Substitutions in an antibody Fv against UPF0235 protein Ctha_0036

The target is UPF0235 protein Ctha_0036: MISCSEKNGAVDFSVRLQPRASKNEIVGEYDGALKIRIAAPPVENAANKACIEFLAKTFGIAKSQVEILSGDTSRNKLIRIYGIDKTTLLAKFYSKS

The starting Fv has heavy (HC) and light (LC) chains, each numbered sequentially: VH: EVQLVESGGGLIQPGGSLRLSCAASGFTISNLAMSWVRQAPGKGLEWVSVIQVFDITRYADSVKGRFTISRDNSKNTLYLQMSSLRAEDTAVYYCARFGDGDFDYWGQGTMVTVSS VL: DIQMTQSPFTLSASVGDRVTITCRASQSVRKILNWYQQKPGKAPKLLIYAADKLASGVPSRFSGSESGTDFTLTISSLQPEDFATYYCQQFMRLPFTFGQGTKVEIK

Computed backbone of the complex, before any changes:
Amino acid sequence: MISCSEKNGAVDFSVRLQPRASKNEIVGEYDGALKIRIAAPPVENAANKACIEFLAKTFGIAKSQVEILSGDTSRNKLIRIYGIDKTTLLAKFYSKS
Amino acid sequence: EVQLVESGGGLIQPGGSLRLSCAASGFTISNLAMSWVRQAPGKGLEWVSVIQVFDITRYADSVKGRFTISRDNSKNTLYLQMSSLRAEDTAVYYCARFGDGDFDYWGQGTMVTVSS
Amino acid sequence: DIQMTQSPFTLSASVGDRVTITCRASQSVRKILNWYQQKPGKAPKLLIYAADKLASGVPSRFSGSESGTDFTLTISSLQPEDFATYYCQQFMRLPFTFGQGTKVEIK
Repeated sequence: MISCSEKNGAVDFSVRLQPRASKNEIVGEYDGALKIRIAAPPVENAANKACIEFLAKTFGIAKSQVEILSGDTSRNKLIRIYGIDKTTLLAKFYSKS
Repeated sequence: EVQLVESGGGLIQPGGSLRLSCAASGFTISNLAMSWVRQAPGKGLEWVSVIQVFDITRYADSVKGRFTISRDNSKNTLYLQMSSLRAEDTAVYYCARFGDGDFDYWGQGTMVTVSS
Repeated sequence: DIQMTQSPFTLSASVGDRVTITCRASQSVRKILNWYQQKPGKAPKLLIYAADKLASGVPSRFSGSESGTDFTLTISSLQPEDFATYYCQQFMRLPFTFGQGTKVEIK
């Protein structure tokens, strides 16, 4: 199950990026994190931009509502999404299974 | 080109019901957060409701329990079902998608008048 | 709830003036703030998104900036077509909220 927490009108969760993909896609869960393939080179600026854009598109929201809170590497990111809640986040991932 | 076209407004007595429609073209609404915003005559903008991905809905306190937002993906149309209407619900009602640049969309509005 | 407080409520200015409109959020909205222009009888039109980014087709005399919870819309040289009411809006946290509006009147 995706590990996530709800804070003050936002939801936080972890993402593990897989760059150099042919397309952007959610591929599953890895160790409580959402695993995402990103069609971007493995440089932080390009991968981060692509991640923000993909998540905004996935939730039908503005890019400004998606924030990368931290990342100790280019692959592992803590994401905050504003203006949605934990129910909406979990419905997206588990309604497809 | 993108359009949002509201319809279904009119004159209604207090306690009545009315359904507003917002037909979207140039984009698909099924995956988007879509809102209703209203503006009473001579007053400011007030957010009313949002339908989010997976049809999760949220409402302003002033309309909770009386208004229902929904959409029909086969018609690419957003709805606002209004019931137990009050004089303070009198407003122009806009459908909108809040976004960035080329993806922020508003319709022209439809007028709802609640009067005895 | 996040309250958005605009000032001034009404502003009179001459063509060519620099106009500044302020919006204060009661708590952080980060950059999840839009500025809209609304002319009488028309729907709101996006001017500034993400606090400081100019929307497509909007003249460069419009700009947005922020400092903490204070957001500013600036018109560098007011034109006759800029007569309108201006709104800030946050959509960081539900319920989404607008400022009360600032009516700009051209002298």

All structures and outcomes here come from computation, not experiment.

Trial 1 makes LC R30->E + LC M92->A. The arginine forms a salt bridge with target E67 and a hydrogen bond to Y82, and the methionine also rests on Y82. Once both substitutions are in, predicted affinity is higher, and this variant becomes the template, the design that trials build on. LC A92 leaves target Y82 but keeps a backbone hydrogen bond with G83, which needs no large side chain. LC F96 now reaches G83, while LC E30 puts a like charge beside target E67. These contacts do not readily explain the gain.

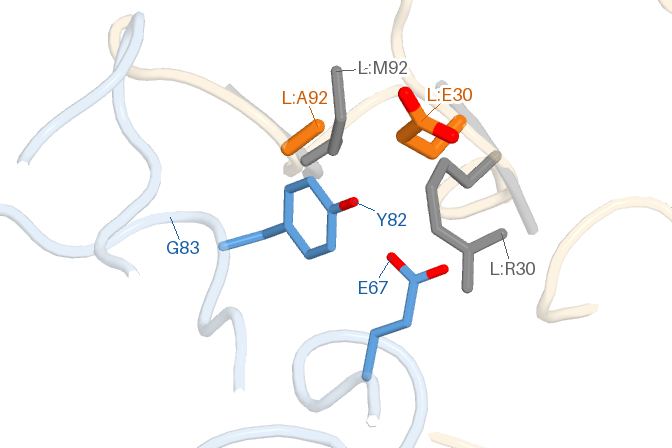
LC R30->E + LC M92->A near target E67, Y82 and G83, with old side chains gray, new ones orange and target residues blue. Only one of the repeated predictions is pictured each time, with dashes for its possible hydrogen bonds; a bond that most other predictions lack is treated as absent in the text.

Trial 2 makes HC V53->E + LC I32->Q. The valine touches target K92, and the isoleucine lies across S64, Q65 and Y82. This variant is predicted to bind far worse. It cannot be placed reliably on the target, so its contacts are unknown, but either polar replacement may spoil nonpolar packing.

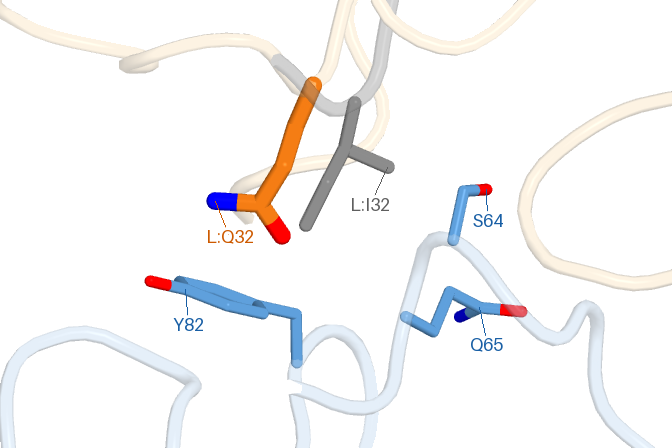
LC I32->Q laid onto the template's pose, near target S64, Q65 and Y82.

Trial 3 makes LC F91->G + LC L94->V. The phenylalanine sits against target A62 and Q65, while the leucine only grazes G83. The prediction is a much looser binder than the template. No dependable pose emerges. Glycine removes the whole ring, probably a greater loss than shortening a peripheral leucine.

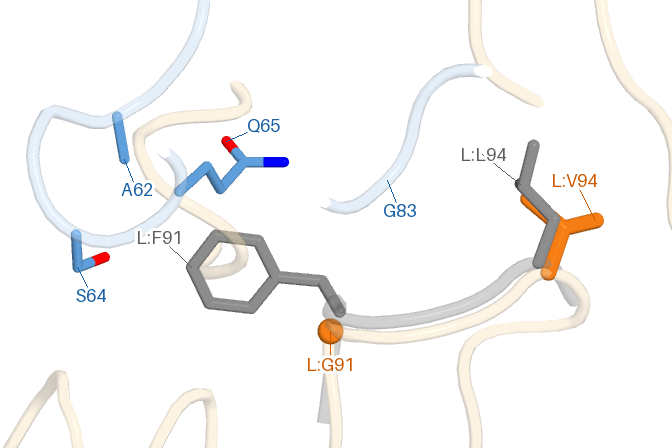
LC F91->G + LC L94->V laid onto the template's pose, near target A62, Q65 and G83.

Trial 4 makes HC D100->A + LC I32->L. The aspartate, in CDR-H3, hydrogen bonds to target S64 and the backbone of K63, and the isoleucine also touches S64. With these changes, predicted affinity falls steeply. The pose is uncertain, but an alanine side chain cannot make those bonds, and leucine's different branching may fit less well.

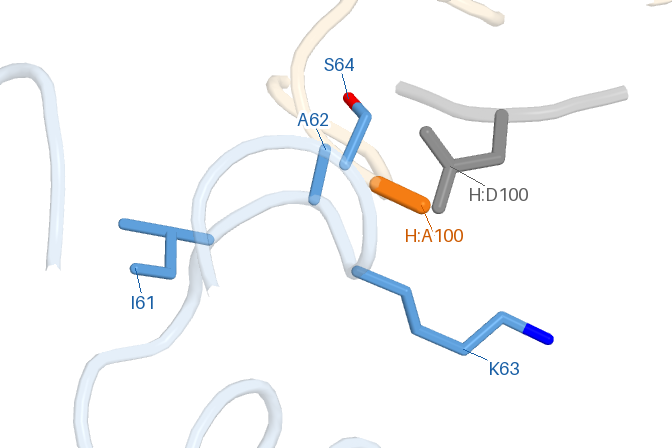
HC D100->A laid onto the template's pose, near target A62, K63 and S64.

Trial 5 makes LC I32->Y + LC L94->T, changing the contact with target S64, Q65 and Y82 and the light touch on G83. Under this pair, modelled affinity moves sharply downward. There is no trustworthy structure, though tyrosine may be too bulky for the isoleucine's place.

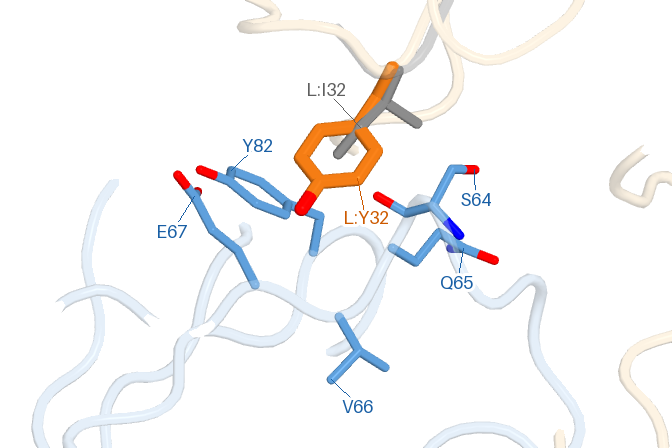
LC I32->Y laid onto the template's pose, near target S64, Q65 and Y82.

Trial 6 makes LC F91->Y + LC L94->N, adding a hydroxyl to the ring on target A62 and Q65 and placing an amide near G83. With both present, expected affinity is far lower. The binding mode is unresolved. The ring's site may have no room for a hydroxyl, though LC L94 could matter more than its slight contact suggests.

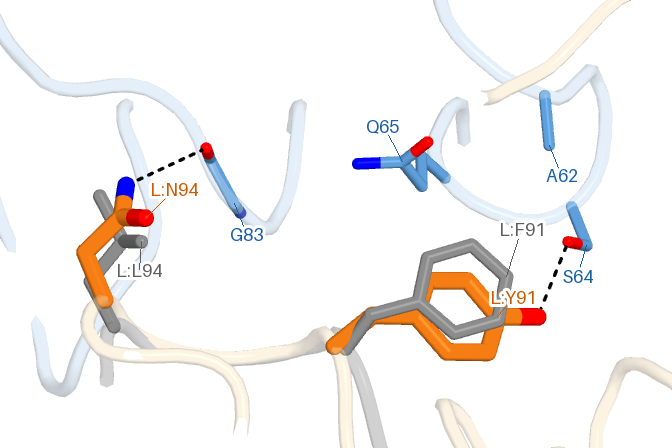
LC F91->Y + LC L94->N near target A62, Q65 and G83.

Trial 7 makes LC E30->H + LC A92->I. The glutamate lies on target Y82 near E67, and the alanine bonds to G83 through its backbone. This variant is predicted to bind worse. Histidine hydrogen bonds to target E67 and isoleucine reaches Y82, but LC F91 loses target A62 and LC R93 loses target N8. A larger residue between those two may shift CDR-L3, so that local gains cost more next door.

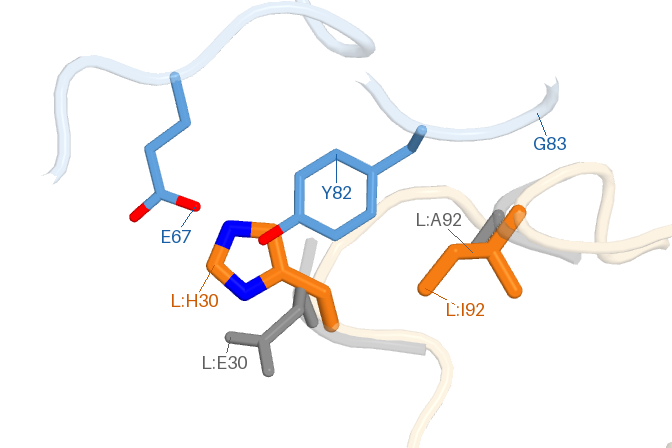
LC E30->H + LC A92->I near target E67, Y82 and G83.

Trial 8 makes HC V53->R + HC D100->Q. The valine meets target K92, and the aspartate bonds to K63 and S64. Modelled binding is far looser than the template's. No reliable pose is found. Arginine may repel target K92, and glutamine gives up a charge suited to the start of the target helix at K63, where backbone NH groups tend to be exposed.

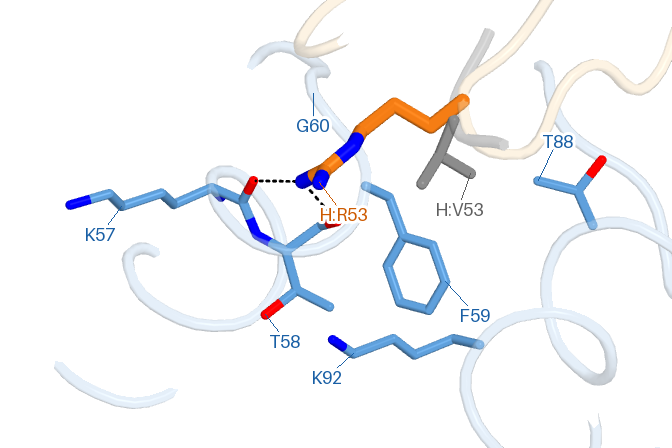
HC V53->R near target F59, T88 and K92.

Trial 9 makes HC V53->K + HC D100->V, at the same contacts with target K92, K63 and S64. Here predicted affinity drops heavily. The placement is doubtful, but similar chemistry may apply: lysine brings like charges together, and valine's side chain accepts no hydrogen bonds.

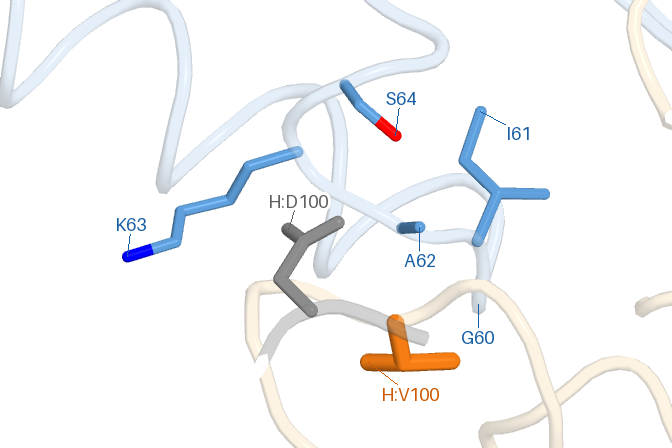
HC D100->V laid onto the template's pose, near target A62, K63 and S64.

Trial 10 makes HC F54->D + HC R58->H in CDR-H2. The ring covers target A91, K92 and S95, and the arginine pairs with D85. Under these substitutions, computed affinity moves far down. The complex is not confidently modelled. Plausibly aspartate suits the nonpolar contact poorly, and the shorter, mostly neutral histidine cannot sustain the salt bridge.

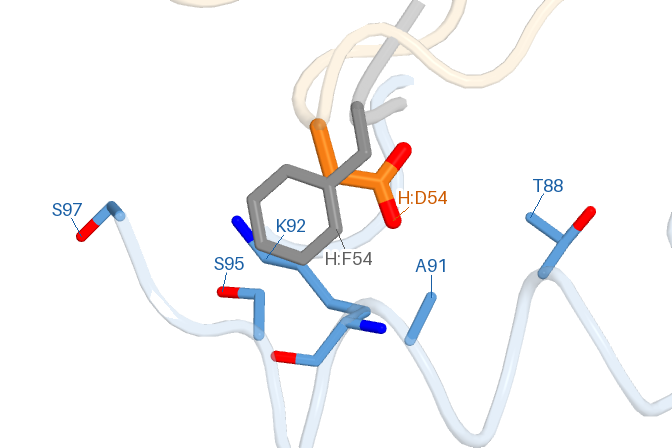
HC F54->D near target A91, K92 and S95.

Trial 11 makes HC V53->W + LC E30->Y, where valine touches target K92 and glutamate touches Y82. Once both rings are in, predicted affinity is about unchanged, and the template stays. Tryptophan still meets target K92, and tyrosine lies against E67 and Y82. Both sites seem to accept bulk here, with no net benefit.

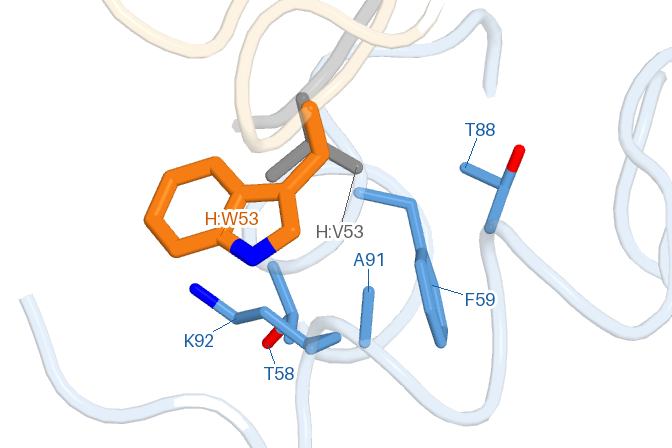
HC V53->W near target F59, T88 and K92.

Trial 12 makes HC A33->Q + LC E30->R. The alanine, in CDR-H1, shares a backbone hydrogen bond with target G60, and the glutamate faces E67. This variant is predicted to bind better and becomes the template. Glutamine keeps the bond and adds packing against target I61, while the restored arginine regains its salt bridge with E67, although LC F96 leaves target G83. Either substitution could account for the gain.

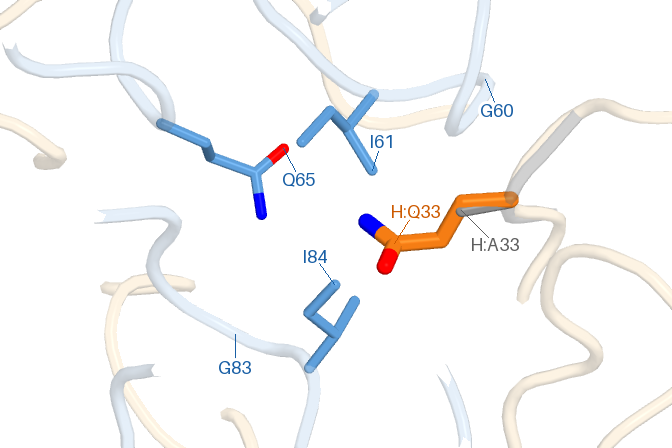
HC A33->Q near target G60 and I61.

Trial 13 makes HC Q52->F + LC R93->A. The glutamine hydrogen bonds to the backbone of target G83, and the arginine to that of N8 while lying along N8 and G9. Predicted binding is on par with the template, which is kept. Both bonds disappear and alanine makes only glancing contact, but phenylalanine settles against target I84 and T88, which may compensate.

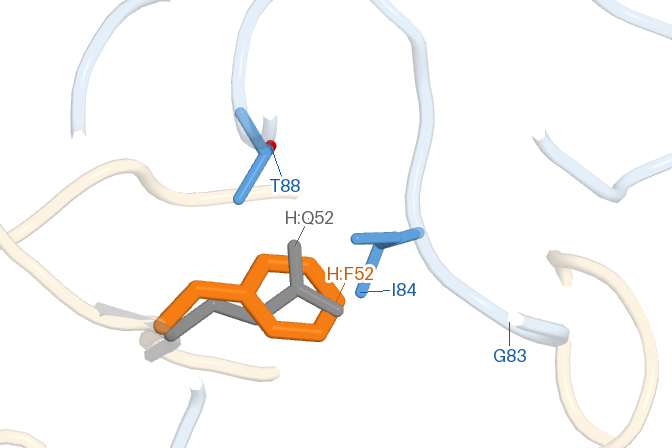
HC Q52->F near target G83, I84 and T88.

Trial 14 makes HC R58->K + LC F91->L, altering the partner of target D85 and the ring on A62 and Q65. With this pair, expected affinity falls a long way. Lysine keeps the salt bridge. Leucine keeps a backbone hydrogen bond to target Q65 but loses the ring's packing, the likelier cause. Elsewhere, HC L32 leaves target G60 and LC F96 returns to target G83.

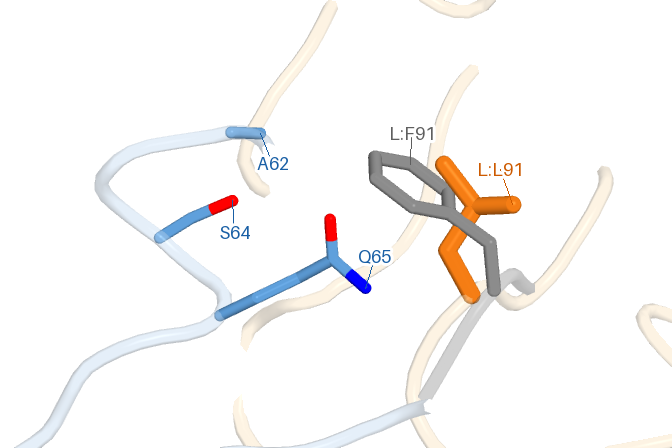
LC F91->L near target A62, S64 and Q65.

Trial 15 makes HC F54->V + HC R58->K. The ring lies on target A91, K92 and S95, and the arginine pairs with D85. Under these changes, predicted affinity moves upward, and the variant becomes the template. Valine still covers target A91 and K92, and lysine holds D85, so the contacts do not explain the gain. Lysine's acceptance here does point to LC F91->L as the problem in trial 14.

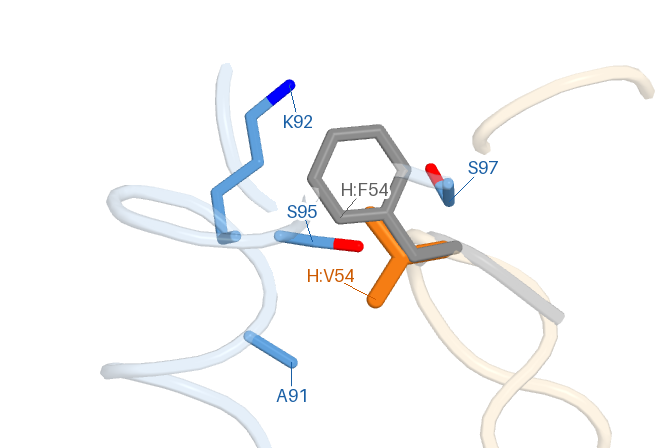
HC F54->V near target A91, K92 and S95.

Trial 16 makes LC A92->G + LC R93->I, at residues that hydrogen bond to the backbones of target G83 and N8, respectively. With both in place, computed affinity is essentially the same, and the template stays. Glycine keeps the G83 bond, while isoleucine touches only target G9, suggesting that the N8 contact is dispensable.

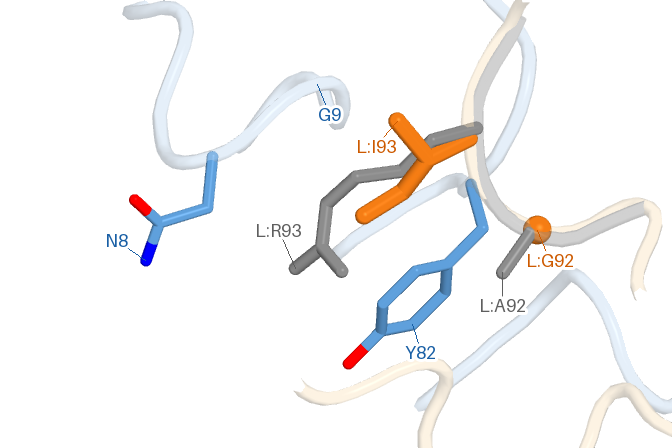
LC A92->G + LC R93->I near target N8, G9 and Y82.

Trial 17 makes HC Q52->L + HC V53->W. The glutamine bonds to target G83, and the valine now touches both F59 and K92. This variant is predicted to bind far worse. Leucine trades the bond for contact with target T88, tryptophan keeps only K92, and HC V54 loses target K92. Trials 11 and 13 tolerate the tryptophan and the lost bond separately, so the cause may be leucine itself, the combination, or the changed neighbor at HC 54.

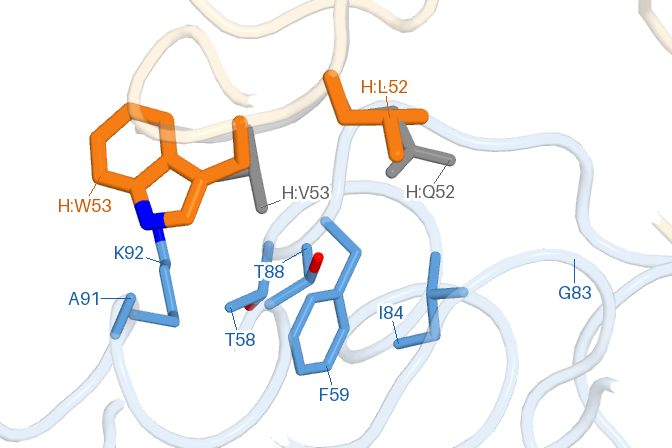
HC Q52->L + HC V53->W near target F59, G83, T88 and K92.

The best design comes from trial 15 and is predicted to bind far better than the start, with a confidently modelled interface. It carries HC A33->Q + HC F54->V + HC R58->K + LC M92->A: VH: EVQLVESGGGLIQPGGSLRLSCAASGFTISNLQMSWVRQAPGKGLEWVSVIQVVDITKYADSVKGRFTISRDNSKNTLYLQMSSLRAEDTAVYYCARFGDGDFDYWGQGTMVTVSS VL: DIQMTQSPFTLSASVGDRVTITCRASQSVRKILNWYQQKPGKAPKLLIYAADKLASGVPSRFSGSESGTDFTLTISSLQPEDFATYYCQQFARLPFTFGQGTKVEIK

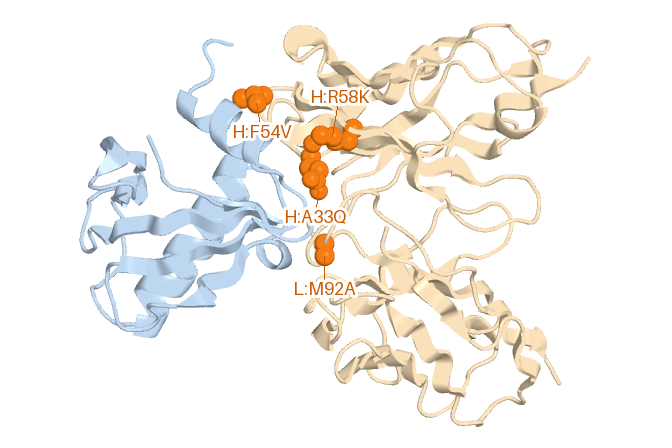
The final complex, with the target pale blue, the binder pale orange and side chains that differ from the start as orange spheres.

The predictions favor a binder that grips target A62 through Q65 with aspartate at HC 100, phenylalanine at LC 91 and isoleucine at LC 32. Around that core, they favor positive residues at LC 30 and HC 58 facing target E67 and D85, glutamine at HC 33 against target I61, a small residue at LC 92, and compact nonpolar residues at HC 53 and HC 54 near target K92. HC 52 accepts glutamine or phenylalanine, and LC 93 is permissive. They disfavor charge at HC 53, aspartate at HC 54, and even conservative changes to the core. Because every substitution is tested with a partner, each preference remains an inference.